Side-chain substitutions in a minibinder against archaeal Caspase-1, p20

The target is an archaeal protein annotated as Caspase-1, p20, possibly a single domain of it: MMKVIESLTSKVMQGDGPSCLRLGRLYYVGQGVERNVRTAMALYYSAELSGDVDTLRELGRMFLEGDFAPADARRAAQIYRKAADMGDPYSQLALGRMYQEGTGVEYSSEKAWEYISAAARGGMA

The starting minibinder has 67 residues: SLEDELRPILDKYIKKFAKKAADDPELVKLLAAIARRIFRQIVANPTPNAKEDFNDQLQFAYDTFLN

Backbone model:
Amino acid sequence: MMKVIESLTSKVMQGDGPSCLRLGRLYYVGQGVERNVRTAMALYYSAELSGDVDTLRELGRMFLEGDFAPADARRAAQIYRKAADMGDPYSQLALGRMYQEGTGVEYSSEKAWEYISAAARGGMA
Amino acid sequence: SLEDELRPILDKYIKKFAKKAADDPELVKLLAAIARRIFRQIVANPTPNAKEDFNDQLQFAYDTFLN
């Protein structure tokens, strides 16, 4: 565990999105480190800033479902939008559904259609 | 240069982080690393409002994680 924490910390200081996400989860539950939710949230912010689409997709899911994070639909929508605008079909579909339901964003059938259509086009490739 | 314009903002916020979170030096190190990363990102892809954007992002981190 200590070697894993040291390796993650090194990559986190270099801004590696996946490592920020993994270390953030360890701080959120207090595994191998003393639990520190503030540090977990700051690590998730660093992960978001990485711009790694796979990291953004997972962060969106985590905040939407309250998994390793407090549930925050508004935050989830903001994160999903970044990944969706980069072309990620999962995030496009998730955000489109959120617009259909008014979850974390104001209801908009127009925006729902735009993102769901984009997901369908990306999924066909 | 844009680096020369942004560096005083970076230095200001690193000091603010250290002062506000003196009891949590690991969080200070993390927030300093985040600030330096934002600095590099803005320098690499400048916008017309880069200085204001940098200040706003660092103030957001301060308000969100230290207040």
């Amino acid at each position: 565990m200590m070697k894993v924490i040291e390796s993650l910390t090194s990559k986190v200081m270099q801004g590696d999105g996946p490592s920020c996400l993994r270390l953030g989860r360890l701080y959120y539950v207090g595994q191998g480190v003393e639990r520190n939710v503030r540090t977990a949230m700051a690590l998730y912010y660093s992960a978001e800033l990485s711009g790694d689409v796979d990291t953004l997709r997972e962060l969106g899911r985590m905040f939407l479902e309250g998994d390793f994070a407090p549930a925050d639909a508004r935050r989830a929508a903001q994160i999903y939008r970044k990944a969706a605008d980069m072309g990620d079909p999962y995030s496009q579909l998730a955000l489109g559904r959120m617009y259909q339901e008014g979850t974390g964003v104001e209801y908009s059938s127009e925006k729902a259609w735009e993102y769901i259509s984009a997901a369908a086009r990306g999924g066909m490739a | 240069s844009l680096e020369d314009e942004l560096r005083p903002i970076l230095d200001k916020y690193i000091k603010k982080f250290a002062k506000k979170a003196a009891d949590d030096p690991e969080l200070v190190k993390l927030l300093a690393a985040i600030a330096r990363r934002i600095f590099r990102q803005i320098v690499a892809n400048p916008t017309p409002n880069a200085k204001e954007d940098f200040n706003d992002q660092l103030q957001f981190a301060y308000d969100t994680f230290l207040n």

The site is mostly helical, centred on the target's stretch from Arg38 to Ser50. On the binder's second helix, Leu30 meets target Ala42 and Leu43, Ile34 meets Tyr45 and Ser46, and Ile38 meets Leu49. Its third helix brings Phe60 and Phe65 against target Tyr45, while binder Asp24, Arg37 and Gln41 supply hydrogen bonds. All structures and binding changes here are computed predictions, unconfirmed by measurement.

The first candidate puts tryptophan in place of the binder's Ile34 and methionine in place of Phe65, and ranks far lower than the start. Ile34 lies against target Tyr45 and Ser46, and Phe65 covers Met41, Ala42 and Tyr45. The variant cannot be placed reliably, so disrupted hydrophobic packing is only an inference.

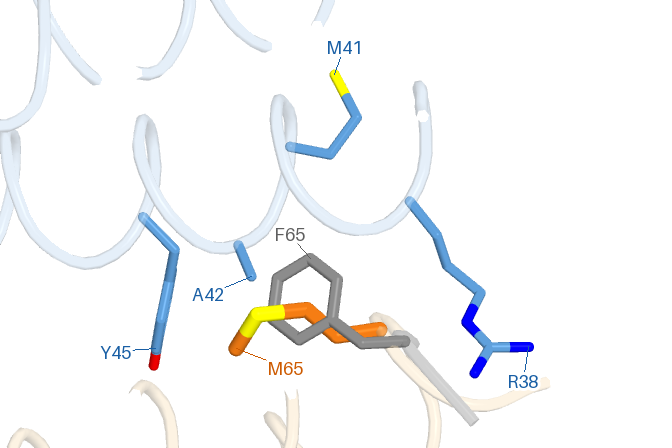
Methionine in place of Phe65 near target Arg38, Met41, Ala42 and Tyr45, with the old side chain gray, the new one orange and target residues blue. Each close-up shows one of several predicted models, with close polar atoms joined by dashes; only those that persist from model to model count as bonds in the text.

Proline in place of Glu26, with valine in place of Ala61, ranks higher. Neither residue at position 26, early in the second helix, holds a steady contact. On the third helix, Ala61 only grazes target Tyr45, whereas valine rests against it. Burying more of that ring may help, though the two effects are not separated. Both substitutions enter the running best.

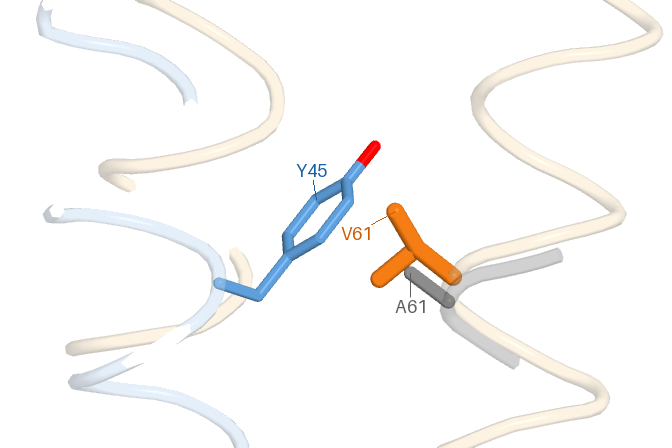
Valine in place of Ala61, beside target Tyr45.

With isoleucine in place of Ala33 and valine in place of Ile38, the next candidate ranks worse. Position 33 turns a marginal contact with target Met13 into a fuller one, but the shorter Val38 nearly loses target Leu49. The loss plausibly outweighs the gain.

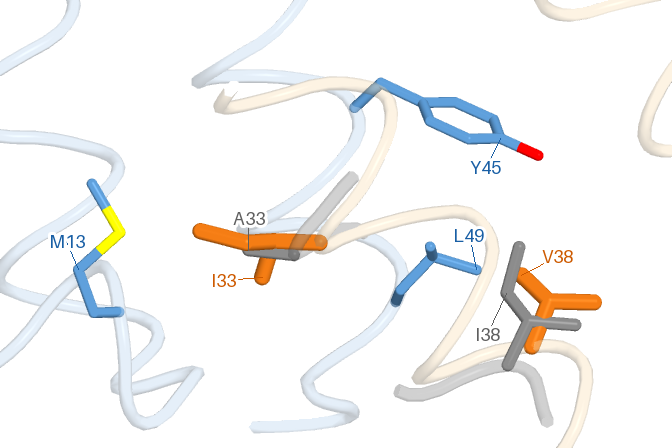
Valine in place of Ile38 and isoleucine in place of Ala33, with target Met13, Tyr45 and Leu49.

Leucine in place of Arg37, with aspartate in place of Phe65, is far inferior by the score. In the running best, Arg37 hydrogen-bonds to target Ser46 and the Gly15 backbone, which leucine's side chain cannot do. Aspartate would bring charge to the nonpolar patch under Phe65. Either could hurt, but no dependable model of the complex emerges.

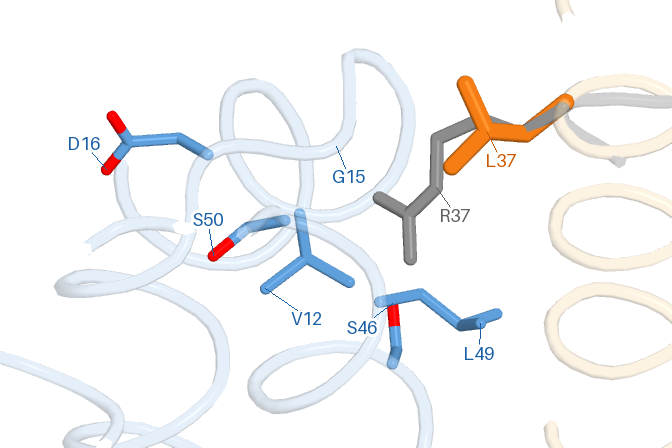
Leucine in place of Arg37, overlaid on the earlier design's pose, near target Gly15, Ser46 and Leu49.

A candidate with arginine in place of Leu30 and valine in place of Ile38 ranks far lower. The original residues make hydrophobic contacts, Leu30 with target Ala42 and Leu43, and Ile38 with Leu49. The new arrangement is uncertain, but burying a charge while shortening another contact would probably be costly.

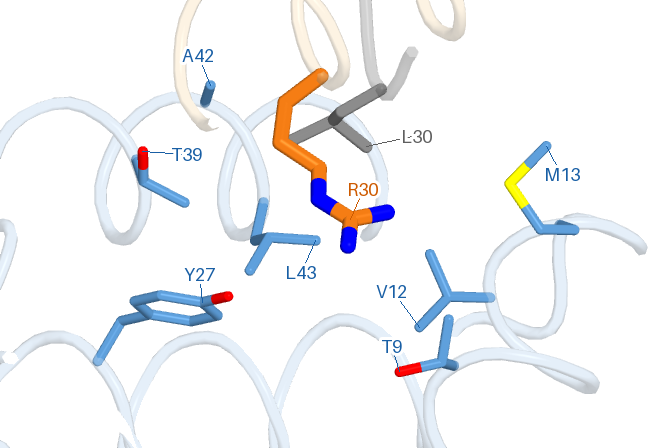
Arginine in place of Leu30, among target Met13, Thr39, Ala42 and Leu43.

Tryptophan in place of Ala33 and threonine in place of Ile34 together rank far worse. Ala33 just brushes target Met13, so tryptophan adds considerable bulk there, while threonine offers target Tyr45 less nonpolar surface than isoleucine does. Without a trustworthy bound structure, both explanations remain tentative.

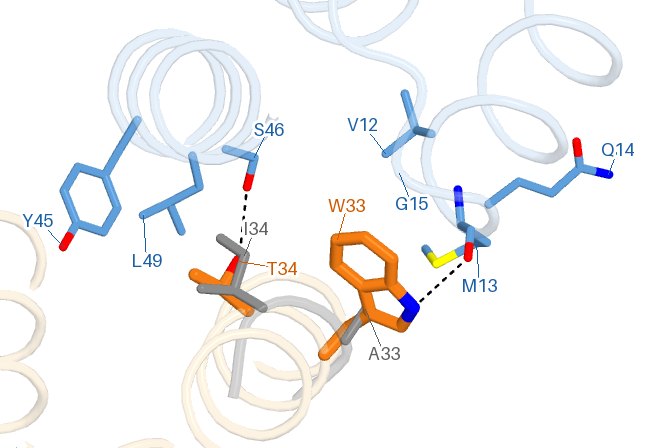
Threonine in place of Ile34 and tryptophan in place of Ala33, near target Met13, Tyr45 and Ser46.

Glutamine in place of Arg37 is predicted to bind more tightly. Arginine reaches target Gly15 and Ser46; glutamine gives up Gly15, keeps a hydrogen bond to Ser46 and settles against Leu49. A shorter, neutral, polar side chain seems to suit this spot, and Gln37 joins the running best.

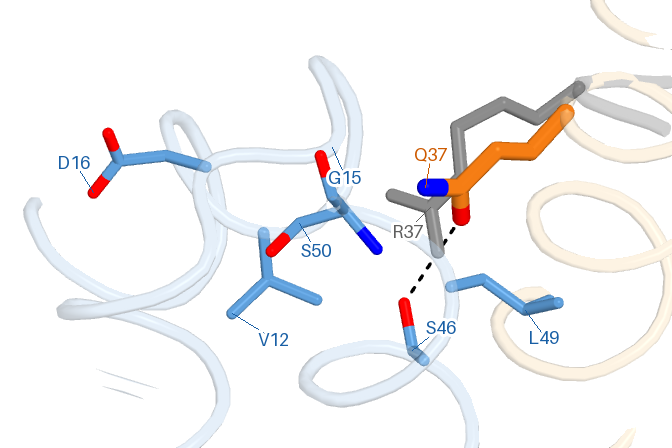
Glutamine in place of Arg37, with target Gly15, Ser46 and Leu49.

Tryptophan in place of Phe65 leaves the ranking about level. The larger ring retains target Met41, Ala42 and Tyr45, and adds packing against Arg38 and a hydrogen bond to its backbone. Binder Ala33 also gains contact with target Met13. The extra contacts bring no clear advantage, and Phe65 stays.

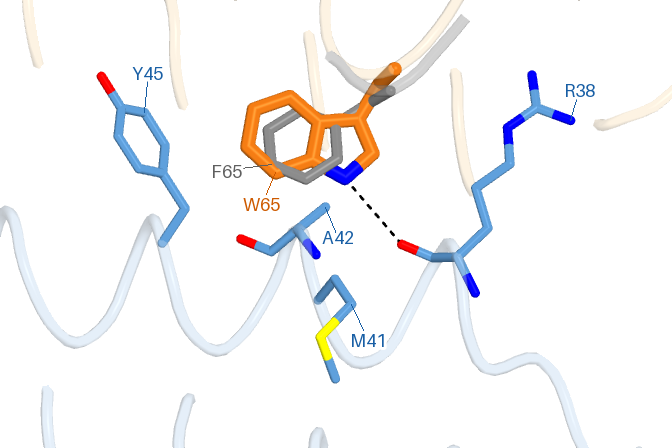
Tryptophan in place of Phe65, with target Arg38, Met41, Ala42 and Tyr45.

With tyrosine in place of Ile34, the design ranks far lower. Isoleucine nestles among target Ala42, Tyr45 and Ser46, whereas the tyrosine variant finds no convincing placement. As this is the only substitution, the space between the helices is probably too tight for a large ring.

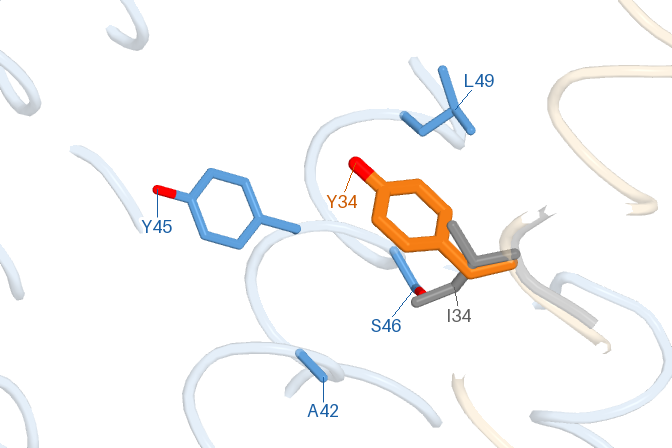
Tyrosine in place of Ile34, near target Ala42, Tyr45, Ser46 and Leu49.

Valine in place of Leu30, with histidine in place of Phe60, is far superior by the score. Valine keeps leucine's contacts with target Ala42 and Leu43, while histidine largely gives up phenylalanine's contact with Tyr45. Elsewhere, binder Pro26 now meets target Tyr27, and binder Ala33 meets Met13. The smaller valine may let the second helix sit closer, although neither substitution is tested alone. Both are carried forward.

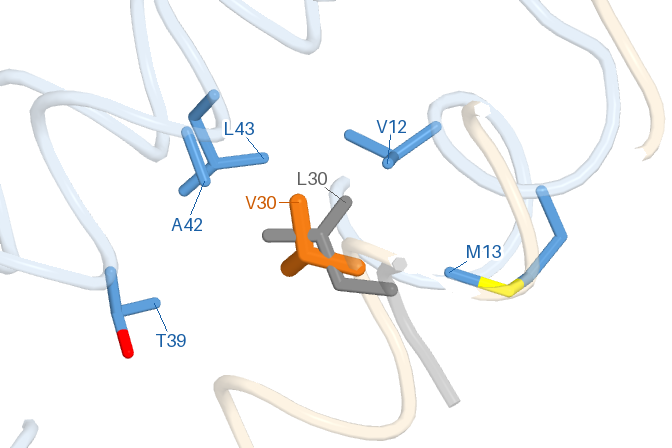
Valine in place of Leu30, among target Met13, Thr39, Ala42 and Leu43.

Tyrosine in place of Pro26 ranks about the same as the running best. Proline touches target Tyr27; tyrosine also reaches Thr9, Leu23 and Thr39 and hydrogen-bonds to Thr9. However, binder Gln37 loses a hydrogen bond to target Ser46, perhaps cancelling the gain. Pro26 remains.

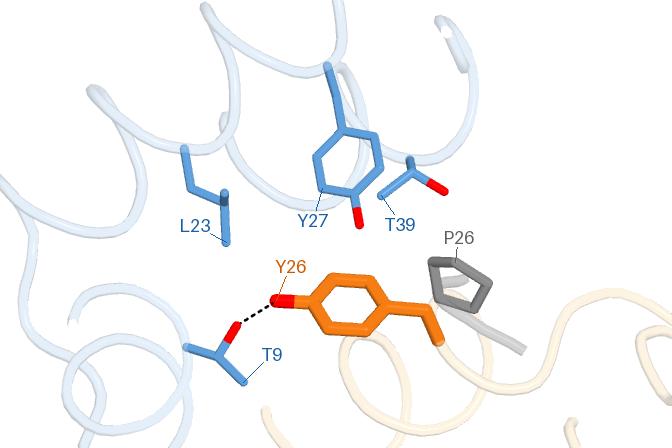
Tyrosine in place of Pro26, with target Thr9, Leu23, Tyr27 and Thr39.

The candidate with glycine in place of Ile34 is predicted to bind more weakly. Packing against target Ala42, Tyr45 and Ser46 dwindles to glancing contact with Ser46 and Leu49, and binder Gln37 loses a bond to Ser46. Glycine probably leaves a cavity and may also loosen the helix.

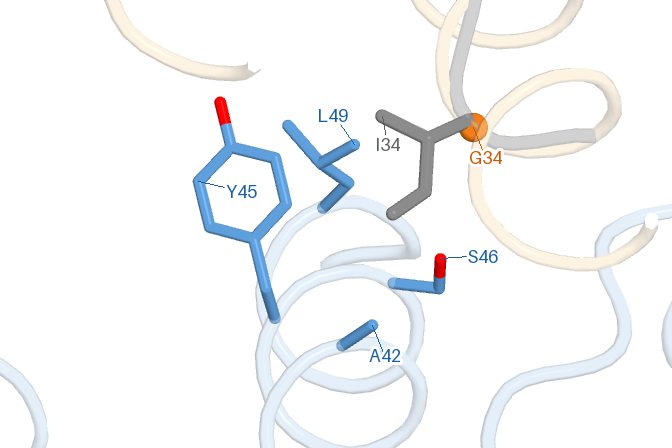
Glycine in place of Ile34, near target Ala42, Tyr45, Ser46 and Leu49.

Arginine in place of Leu27, with leucine in place of Ile34, ranks far worse. On the second helix, Leu27 leans on target Arg38 and hydrogen-bonds through its backbone to Thr39; arginine merely rests against Thr39. Leu34 keeps target Tyr45 and Ser46 but loses Ala42. Binder Pro26 and Val61 lose their contacts too, while the Asn67 backbone gains a bond to target Arg38, suggesting that the whole binder shifts.

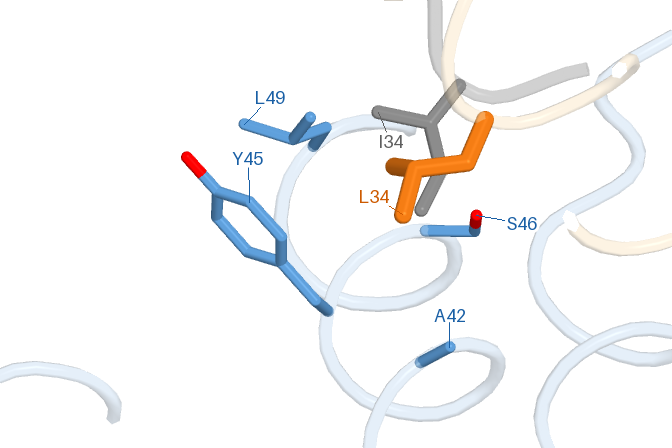
Leucine in place of Ile34, near target Ala42, Tyr45, Ser46 and Leu49.

Glutamine in place of Asp24 and tryptophan in place of Phe65 give a candidate that is inferior by the score. Asp24, in a binder loop, hydrogen-bonds to target Asn36, whereas glutamine only skims Arg38. Tryptophan again adds contact with target Arg38, but binder Val61 leaves Tyr45. Since tryptophan alone is neutral in an earlier design, the lost loop bond is the likelier cause.

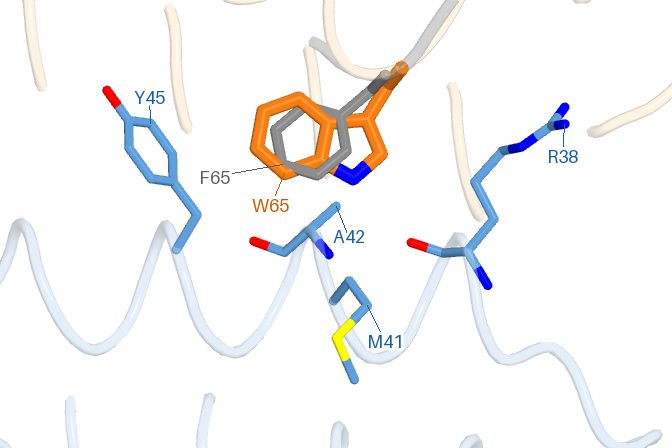
Tryptophan in place of Phe65, beside target Arg38, Met41, Ala42 and Tyr45.

Leucine in place of Val30, with tyrosine in place of Phe65, ranks far lower. Both positions keep their target partners, so their own contacts do not explain the drop. Binder Pro26 does lose target Tyr27, consistent with leucine holding the helix away, though tyrosine's hydroxyl could also contribute.

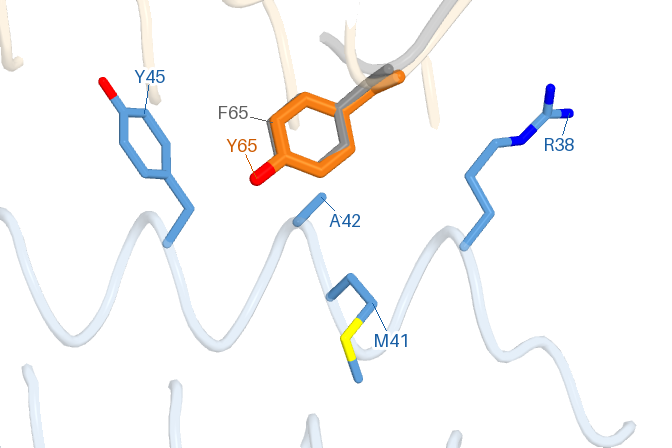
Tyrosine in place of Phe65, with target Arg38, Met41, Ala42 and Tyr45.

With tryptophan in place of Val30 and glutamine in place of Leu66, the design ranks far worse. Tryptophan keeps target Leu43, leaves Ala42 and spreads over Thr9, Val12, Met13, Leu23 and Thr39. Position 66, on the third helix, has no lasting contact either way. Binder His60 and Phe65 gain interactions, but Pro26 loses target Tyr27 and Ile34 loses Ser46, so the bulky ring may displace the second helix.

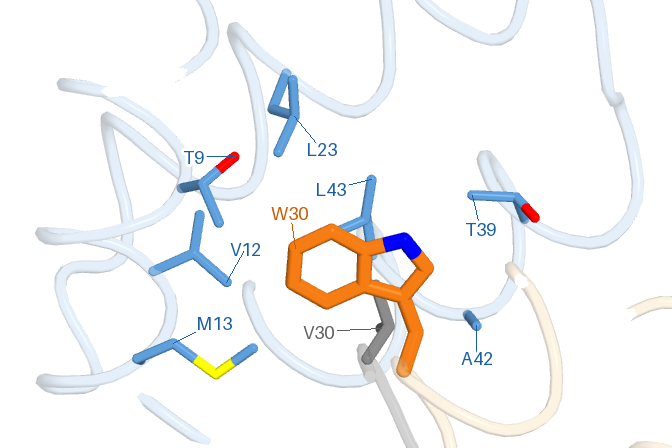
Tryptophan in place of Val30, among target Thr9, Val12, Met13, Leu23, Thr39, Ala42 and Leu43.

The overall best carries Pro26, Val30, Gln37, His60 and Val61, has a confidently predicted interface, and ranks far higher than the start: SLEDELRPILDKYIKKFAKKAADDPPLVKVLAAIARQIFRQIVANPTPNAKEDFNDQLQHVYDTFLN

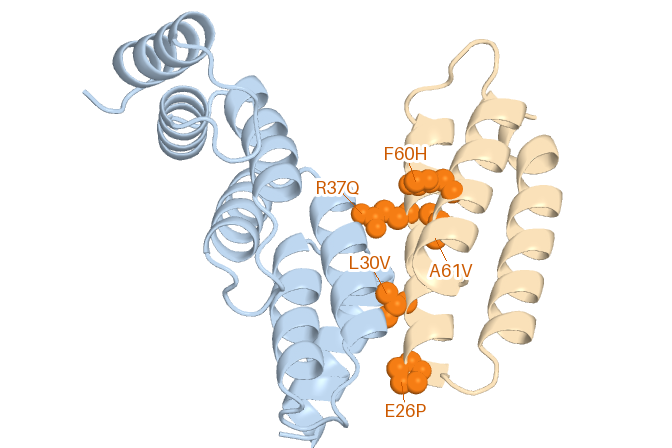
The final complex, with the target pale blue, the binder pale orange and side chains that differ from the start as orange spheres.

Against this target, the predictions favor compact, branched hydrophobic residues along the binder's second helix: valine at 30 against target Ala42 and Leu43, isoleucine at 34 against Ala42, Tyr45 and Ser46, and isoleucine at 38 against Leu49. From the third helix, Val61 and an aromatic residue at 65, phenylalanine or tryptophan, cover target Tyr45. Around this core, they favor glutamine at 37 bonding to target Ser46, and probably aspartate at 24 bonding to Asn36. Binder Leu27 and Gln41 also hold hydrogen bonds, to target Thr39 and the Leu49 backbone respectively.

The predictions disfavor a large ring or a missing side chain at binder position 34. Less certainly, because the substitutions come in pairs, they also disfavor bulk at 30, shortening at 38, and charge at 27, 30 or 65. A close fit appears to matter more here than additional contacts from larger side chains.